Designing an antibody against the bacterial molecular chaperone Tir

A glutamate at the end of a strand stands out on this face of the bacterial molecular chaperone Tir, where acidic side chains border a patch of hydrophobic ones. All structures and binding effects described here are predicted by computation, and none has been measured.

The target sequence is: MVDKFNLIKGFLNDMEISITKEDKAEELVIVEDEENGIKNLVIDCEAPIVVLEQVIMKVPQNKNTLYKRLLQLNRELVHGAFVVDEAETYIIFRDTLQLENLDRNELEGSIHALTLALSEYGSELLEYV

The starting antibody Fv is: VH: EVQLVQSGAEVKKPGESLKISCKGSGYTLTDSFSGWVRQMPGKGLEWMGIIRLDSSNIRYSPSFQGQVTISADKSITTAYLQWSSLKASDTAMYYCAREVKRGGKRIYHWGQGTLVTVSS VL: DIVMTQTPLSSPVTLGQPASISCRSSQSPDFIPRYSNLYWLQQRPGQPPRLLIYEVKVLFSGVPDRFSGSGAGTDFTLKISRVEAEDVGVYYCMQRLFSLTTFGGGTKVEIK

Co-folded model of the target and the binder:
């Protein structure tokens, strides 16, 4: 497990993505690449998977039409999905990868999918605020 | 049903060692933390530290680093709190608090407490 | 390091009247409940703590709906709409930020 966590940190350094916080007890890092929309992205080793999560926005008061739209958008995402927490506080981008055999291409692809989702749909989501 | 059963009350003298336990049942152990909480007589709750049961990763609160040892045996879903040399000021109630993860939620369950009395 | 400040320290309340307890965190992290979570605990006299609320406002199973939680950012509130005799005890907020966990100082609710 520690070897896989260190592997992920190595991939992030190779991608020149900034690790802003590390929590060794949780085996996770928080990363930033603001030019590409990556802000407070959590990358969490929870065997047998790696979880990637970033808060996108707070749930607006007129939430029901947004939820339907997010489900439709999820069909178009390259990886991951827009999700909501149980308390309906946040809209979250979430992706999971298998930890066994994880390579840079898979990690980079997941992070890039977040960048693409924000680039393509960010302005539309802001209209619900 | 999640249950946490702590070891029984202890009466000790200063300088003695002690190891108390907290055994969990009623859930599947995956990625869960077990914490120890001190409550001195008439005082509030204080986190002492936590251990991730699956990996034995530990984080101590700063005021307890080096003062106690936290350990676990995940094969029996049990966490331990240990002193090498007790002081009278260690007299307190000690609770275990266990985080159980289910469906993306992190729920804390509490043991019944272990009263430790250290007096000559 | 997180500091959790609870007010008031003591809340004497007439039976059937509301009680309100505030908790302020020294940090305002913008993370989801999986990594940043705010809990409310109740400790009745002579008993261990018990969970009332997780994720700021979600009632734990078996907790009466006269309890409610609210808040965002750094400011959180526990309310009891109608205090009953069984509600006497000390109430704690507890914040988890990744592996860091911190209690508030506690608020004693008592019947006057």
């Amino acid at each position: 497990m520690v070897d896989k966590f260190n592997l992920i940190k190595g991939f992030l350094n190779d991608m020149e993505i900034s690790i802003t916080k590390e929590d060794k007890a949780e085996e996770l890092v928080i990363v930033e690449d603001e030019e590409n929309g990556i802000k407070n992205l959590v990358i969490d080793c929870e065997a047998p998977i790696v979880v990637l999560e970033q808060v996108i926005m707070k749930v607006p008061q007129n939430k029901n039409t947004l939820y339907k739209r997010l489900l439709q958008l999820n069909r178009e995402l390259v990886h991951g999905a827009f999700v909501v927490d149980e308390a309906e506080t946040y809209i979250i981008f979430r992706d999971t990868l298998q930890l066994e055999n994880l390579d840079r291409n898979e990690l980079e692809g997941s992070i890039h999918a977040l960048t693409l989702a924000l680039s393509e749909y960010g302005s539309e989501l802001l209209e619900y605020v | 049903e999640v249950q946490l059963v702590q070891s029984g009350a202890e009466v000790k003298k200063p300088g003695e060692s002690l190891k108390i336990s907290c055994k969990g049942s009623g859930y599947t152990l995956t990625d869960s933390f077990s914490g120890w909480v001190r409550q001195m007589p008439g005082k509030g709750l204080e986190w002492m530290g936590i251990i991730r049961l699956d990996s034995s990763n530990i984080r101590y609160s700063p005021s307890f680093q080096g003062q106690v040892t936290i350990s676990a045996d995940k094969s029996i879903t049990t966490a331990y709190l240990q002193w090498s040399s007790l002081k009278a000021s260690d007299t307190a109630m000690y609770y275990c608090a266990r985080e159980v993860k289910r469906g993306g939620k992190r729920i804390y369950h509490w043991g019944q407490g272990t009263l430790v009395t250290v007096s000559s | 390091d997180i500091v959790m400040t609870q007010t008031p320290l003591s809340s004497p309340v007439t039976l059937g009247q509301p009680a309100s307890i505030s908790c302020r965190s020294s940090q305002s992290p913008d993370f989801i409940p999986r990594y940043s979570n705010l809990y409310w605990l109740q400790q009745r006299p002579g008993q261990p703590p018990r969970l009332l609320i997780y994720e700021v406002k979600v009632l734990f199973s078996g907790v009466p709906d006269r309890f409610s939680g609210s808040g965002a950012g750094t400011d959180f509130t526990l309310k009891i709409s109608r205090v009953e005799a069984e509600d006497v005890g000390v109430y704690y907020c507890m914040q988890r930020l990744f592996s860091l966990t911190t209690f508030g100082g506690g608020t004693k609710v008592e019947i006057k």

H: and L: mark the antibody's heavy and light chains, each numbered sequentially, and residues without a prefix belong to Tir. Each step alters the parent sequence, the best design so far, and its substitutions are kept only if they improve on it.

Step 1 puts arginine in place of H:Asp31 and phenylalanine in place of L:Tyr35, and predicted affinity is about unchanged. In CDR-H1, an acid close to Glu46 gives way to a base that forms salt bridges with Glu26 and Asp44. In CDR-L1, phenylalanine keeps the ring's packing but lacks the hydroxyl that bonds to Asp44. Gain and loss may cancel.

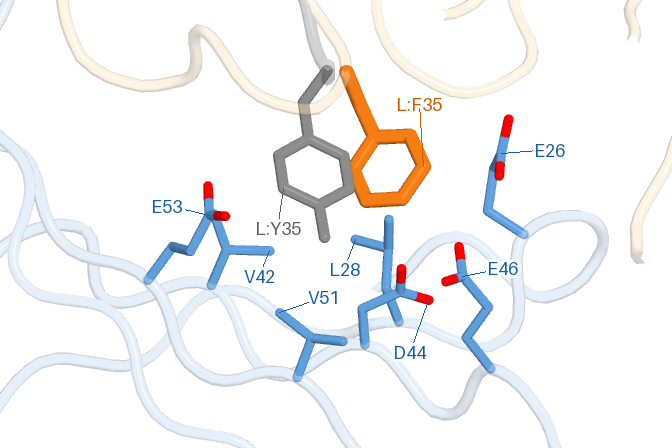
Phenylalanine (orange) in place of L:Tyr35 (gray), with Tir's Leu28, Val42 and Asp44 in blue. Throughout, dashed lines are the polar contacts of just the one model drawn; a bond that most other predictions lack is treated as absent in the text.

Step 2, with tyrosine in place of L:Pro33 and phenylalanine in place of L:Glu55, scores level with the parent sequence. Tyrosine hydrogen-bonds to Glu53 and lies against Val55, Tyr90 and Ile92, while phenylalanine removes a CDR-L2 charge near Asp85 and meets Glu86. However, H:Arg106 loses its salt bridge to Glu46, and the added contacts bring no net benefit.

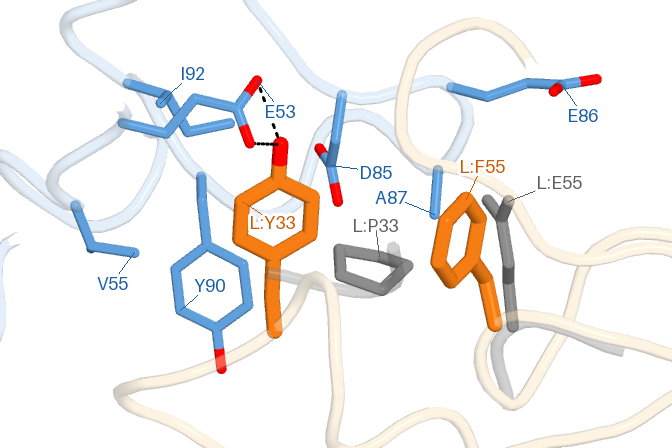
Tyrosine for L:Pro33 and phenylalanine for L:Glu55, with Glu53, Glu86 and Tyr90.

Step 3 has histidine in place of H:Lys105 and tyrosine in place of L:Phe31, and is expected to bind about equally well. Histidine, in CDR-H3, stays against Glu86 without the salt bridge, and tyrosine keeps Ile30 and Asn40 but leaves Val42. Neither lost contact appears essential.

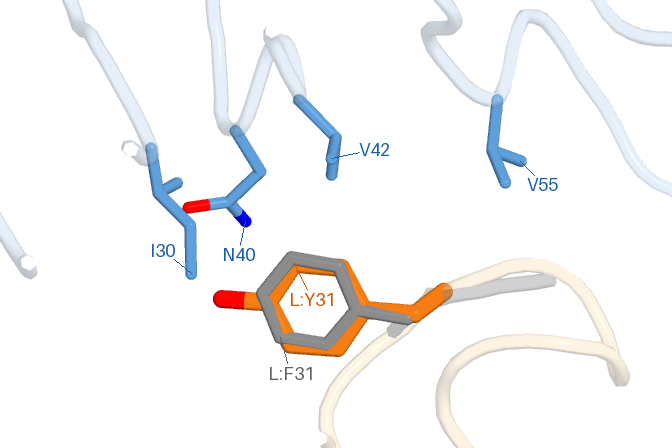
Tyrosine for L:Phe31, with Ile30, Asn40 and Val42.

In step 4, glutamine in place of H:Asn57 and tyrosine in place of L:Ser99 leave predicted affinity much the same. Hydrogen bonds from CDR-H2 to the Lys24 backbone and from CDR-L3 to Asp23 disappear. The larger side chains rest on Ala25 and Asp23, respectively, which may compensate.

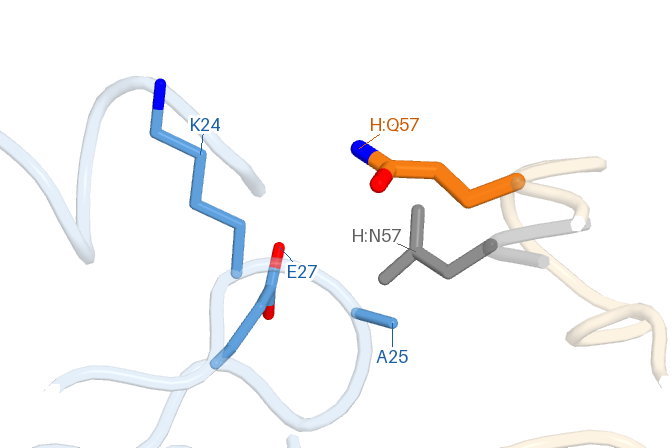
Glutamine for H:Asn57, with Lys24 and Ala25.

Step 5, with isoleucine in place of both H:Asn57 and L:Pro33, is a poorer predicted binder. H:Ile57 touches Ala25 and Glu27 but loses the bond to Lys24, and L:Ile33 meets Tyr90 instead of Asp85. Since that bond is expendable in step 4, the cost may come from a nonpolar group beside Glu27 or from losing proline's rigidity.

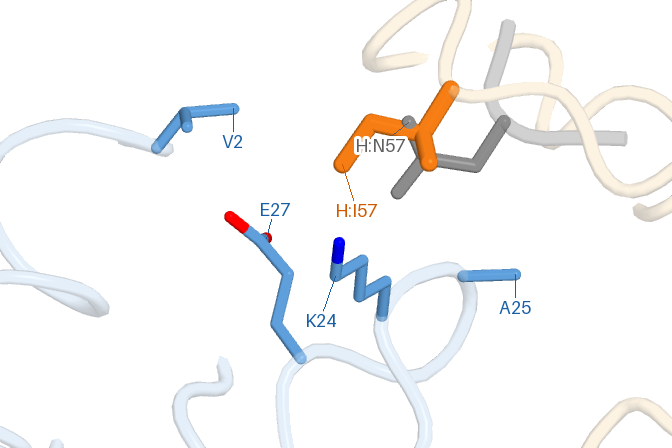
Isoleucine for H:Asn57, with Lys24, Ala25 and Glu27.

Step 6 uses methionine in place of L:Phe31 and tyrosine in place of L:Glu55, and predicted affinity hardly moves. Methionine retains Ile30 but gives up Asn40 and Val42. Tyrosine lies against Glu86 and removes the like charge near Asp85, perhaps offsetting the lost packing.

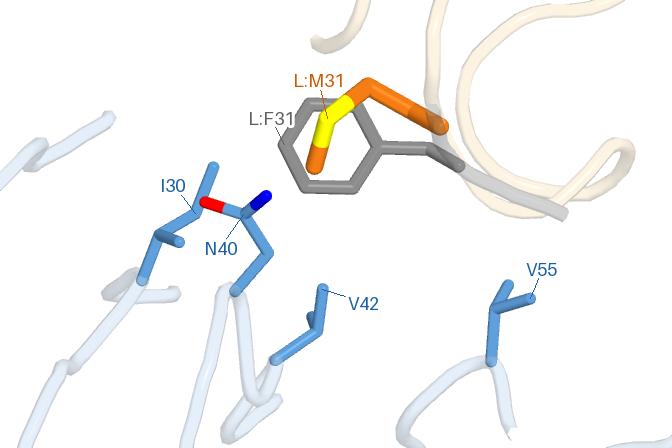
Methionine for L:Phe31, with Ile30, Asn40 and Val42.

With leucine in place of L:Phe31 and histidine in place of L:Ser99, step 7 is predicted to bind more weakly. Leucine only grazes Asn40, and histidine abandons Asp23 to bond with Glu26. Each position has tolerated other changes, so loosening both original contacts together may be the problem.

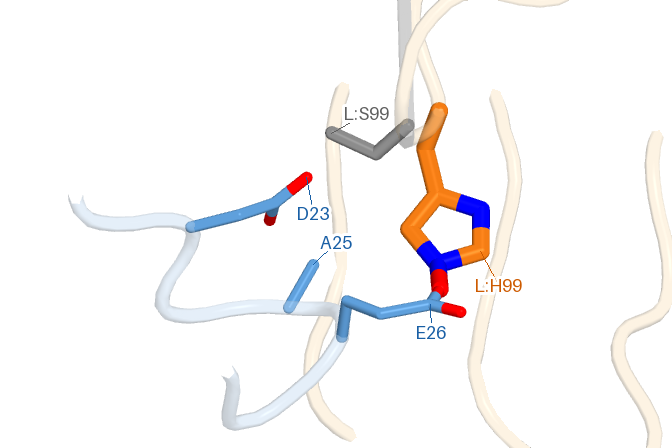
Histidine for L:Ser99, with Asp23, Ala25 and Glu26.

Step 8 puts lysine in place of H:Arg106 and asparagine in place of L:Ser99, and predicted affinity is lower. Arginine's broad guanidinium group reaches from CDR-H3 to both Glu26 and Glu46, whereas lysine pairs only with Glu26. Asparagine touches Asp23 without serine's hydrogen bonds. Step 4 tolerates similar losses, so the contacts do not fully explain the drop.

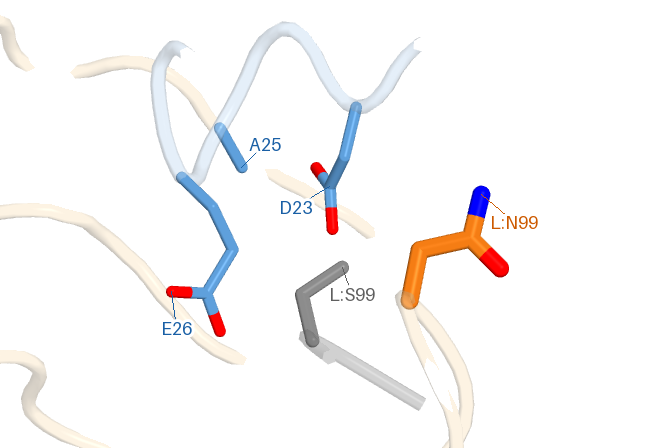
Asparagine for L:Ser99, with Asp23, Ala25 and Glu26.

Step 9, with leucine in place of L:Asp30 and isoleucine in place of L:Phe31, is a comparable predicted binder. CDR-L1 seems to redistribute its packing: leucine takes over Ile30, isoleucine turns to Tyr90, and L:Ile32 picks up Val42. The starting design remains the parent sequence.

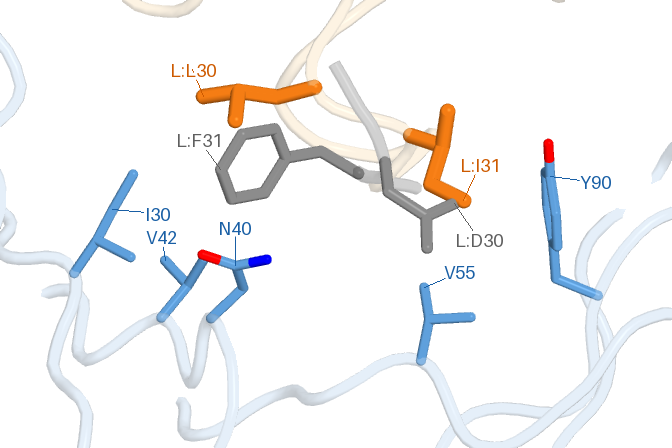
Leucine for L:Asp30 and isoleucine for L:Phe31, with Ile30, Val42 and Tyr90.

Step 10 has leucine in place of H:Phe33 and proline in place of L:Arg34, and is predicted to bind more tightly. Leucine gives up most of the ring's contact with Ala25 and Glu26. Proline only brushes Glu53 and forfeits salt bridges to Asp44 and Glu46. Relief of repulsion from Arg94 could help, but these contacts explain the gain poorly. Both substitutions enter the parent sequence.

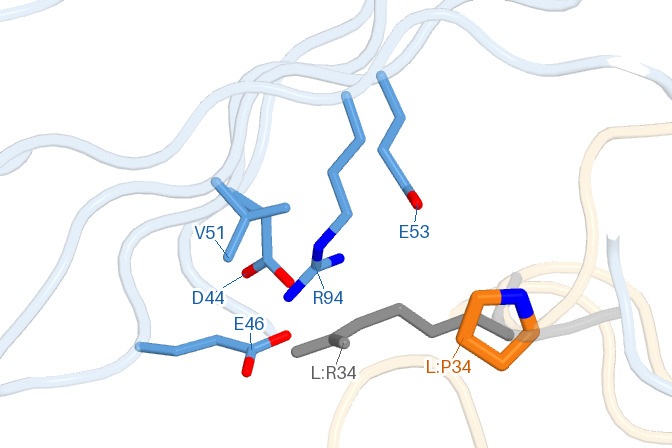
Proline for L:Arg34, with Asp44, Glu46, Glu53 and Arg94.

In step 11, with asparagine in place of H:Asp31 and isoleucine in place of L:Tyr35, predicted affinity is higher. The aspartate has no stable contact in the parent sequence, and its neutral replacement lightly touches Glu46 and Ala47. Isoleucine leaves Asp44 and adds Ile30 to its contacts with Leu28 and Val42. Less negative charge, a better hydrophobic fit or both may account for this, and both substitutions are kept.

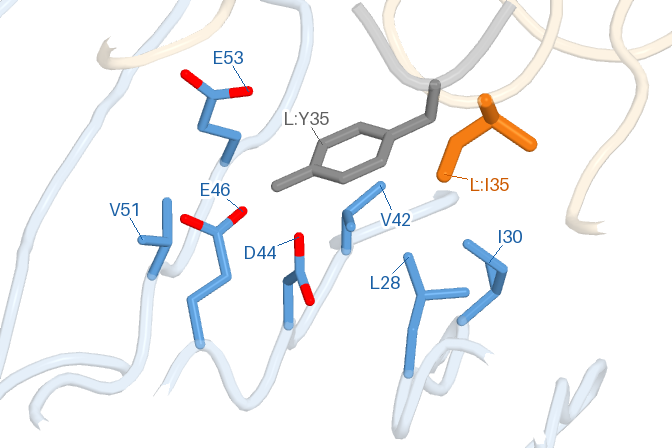
Isoleucine for L:Tyr35, with Leu28, Ile30, Val42 and Asp44.

Step 12, with histidine in place of L:Tyr54 and tyrosine in place of L:Val58, scores below the parent sequence. The framework residue L:Tyr54 rests on Glu86, but histidine finds no lasting partner. The bulky L:Tyr58 keeps Glu86 and loses Ala87. Some heavy-chain contacts also change, suggesting that the antibody sits differently.

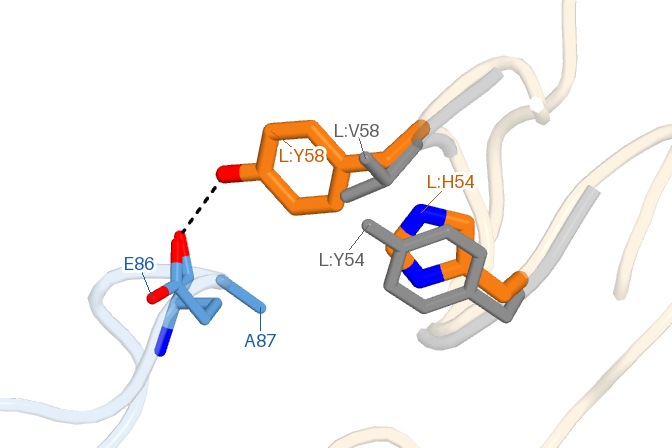
Histidine for L:Tyr54 and tyrosine for L:Val58, with Glu86 and Ala87 and the old binder overlaid on the new pose.

Step 13 uses aspartate in place of H:Leu33 and asparagine in place of L:Val58, and is expected to be a much weaker binder. Aspartate brings a negative charge next to Glu26, while asparagine loses most of valine's contact with Glu86 and Ala87. L:Tyr54 and L:Glu55 also lose contacts with that loop. Repulsion and lost packing may both contribute.

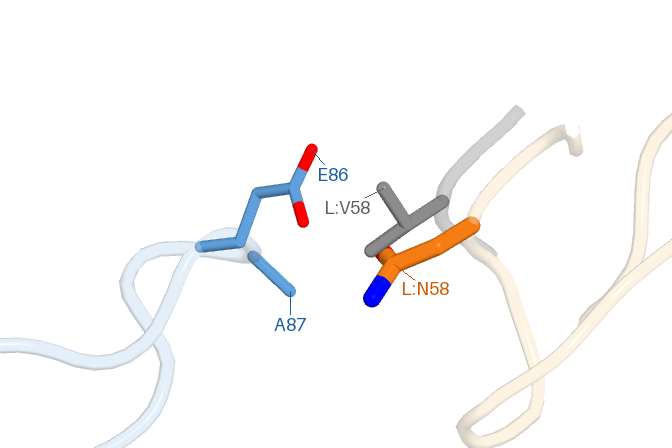
Asparagine for L:Val58, with Glu86 and Ala87.

Step 14, with aspartate in place of L:Phe31 and arginine in place of L:Pro34, is a better predicted binder. Aspartate trades packing against Lys21 and Ile30 for a hydrogen bond to Tyr90, and neighboring L:Asp30 pairs with Lys21. The restored arginine, though still near Arg94, now bridges Glu53 as well as Asp44 and Glu46. Given step 10, its value may depend on the surrounding loop. Both substitutions are carried forward.

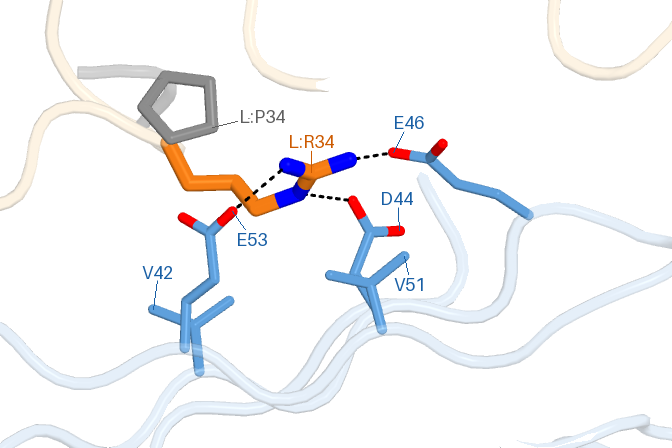
Arginine for L:Pro34, with Asp44, Glu46 and Glu53.

Step 15 puts leucine in place of L:Asp31 and alanine in place of L:Phe98, and predicted affinity is far lower. The CDR-L3 ring covers Lys21, Asp23, Leu28 and Ile30, whereas alanine scarcely reaches Asp23. That lost surface is a likely cause, although the bond to Tyr90 and the salt bridge to Lys21 vanish too.

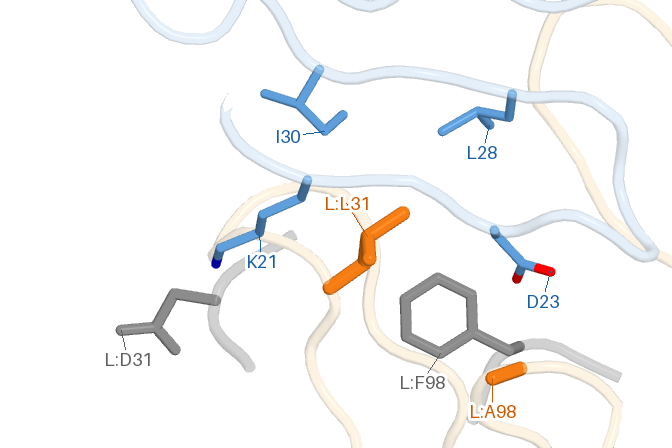
Leucine for L:Asp31 and alanine for L:Phe98, with Lys21, Asp23, Leu28 and Ile30 and the old binder overlaid on the new pose.

With alanine in place of L:Pro33 and proline in place of L:Arg34, step 16 is predicted to bind more weakly. Alanine keeps Tyr90 but loses Val55. The new proline touches Glu53 and Val55 but cannot form arginine's salt bridges. L:Asp30 and L:Asp31 also lose their partners, which suggests that this loop works as a unit.

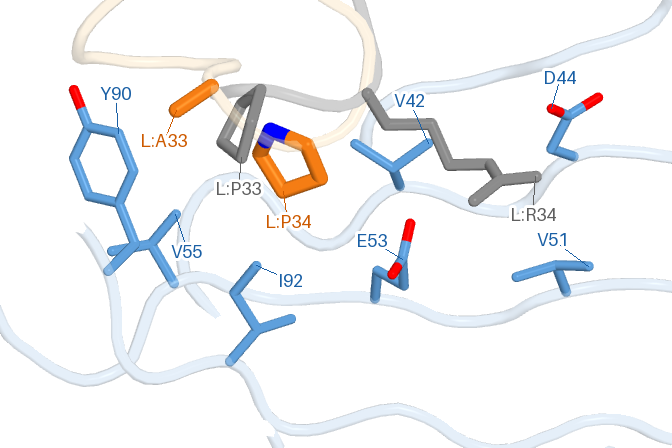
Alanine for L:Pro33 and proline for L:Arg34, with Asp44, Glu53, Val55 and Tyr90.

Step 17 has isoleucine in place of H:Lys101 and aspartate in place of H:Gly103, and is expected to be a weaker binder. Isoleucine still touches Glu46, but the salt bridge is gone. Where glycine grazes Arg94, aspartate finds no steady partner. Making CDR-H3 less positive probably suits this acidic surface poorly.

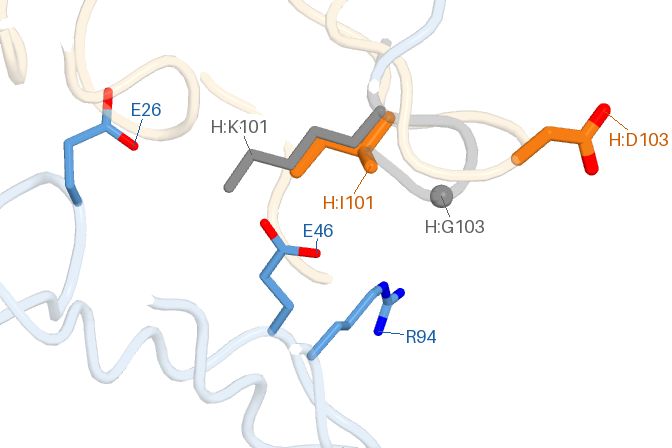
Isoleucine for H:Lys101 and aspartate for H:Gly103, with Glu46 and Arg94.

The best design comes from step 14 and is a far better predicted binder than the start, with a confidently modelled interface. Its net changes are H:Asn31, H:Leu33, L:Asp31 and L:Ile35.

Its sequence is: VH: EVQLVQSGAEVKKPGESLKISCKGSGYTLTNSLSGWVRQMPGKGLEWMGIIRLDSSNIRYSPSFQGQVTISADKSITTAYLQWSSLKASDTAMYYCAREVKRGGKRIYHWGQGTLVTVSS VL: DIVMTQTPLSSPVTLGQPASISCRSSQSPDDIPRISNLYWLQQRPGQPPRLLIYEVKVLFSGVPDRFSGSGAGTDFTLKISRVEAEDVGVYYCMQRLFSLTTFGGGTKVEIK

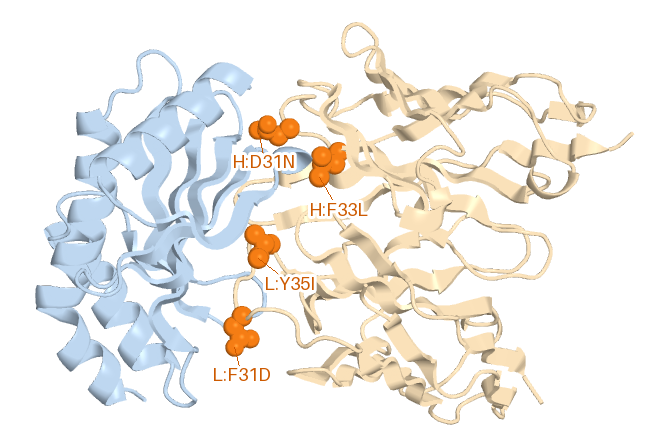
The final complex, with Tir pale blue, the antibody pale orange and side chains that differ from the start as orange spheres.

The predictions favor positive side chains facing Tir's acids: H:Lys101 at Glu46, H:Arg106 and L:Arg96 at Glu26, H:Arg52 at Glu27, and H:Arg59 at Asp23. In CDR-L1, they favor L:Arg34 among Asp44, Glu46 and Glu53 when it is accompanied by L:Pro33 and by L:Asp31 bonding to Tyr90. Leu28 and Ile30 call for hydrophobic cover from aromatic L:Phe98 and aliphatic L:Ile35, while L:Tyr54 and L:Val58 fit the loop around Glu86. Small, neutral polar side chains suit H:31, H:57 and L:99.

The models argue against an acid at H:33, a tiny side chain at L:98, a less positive CDR-H3 near Glu46, and disturbed packing at Glu86 and Ala87. Because the substitutions come in pairs, each preference at a single position remains an inference.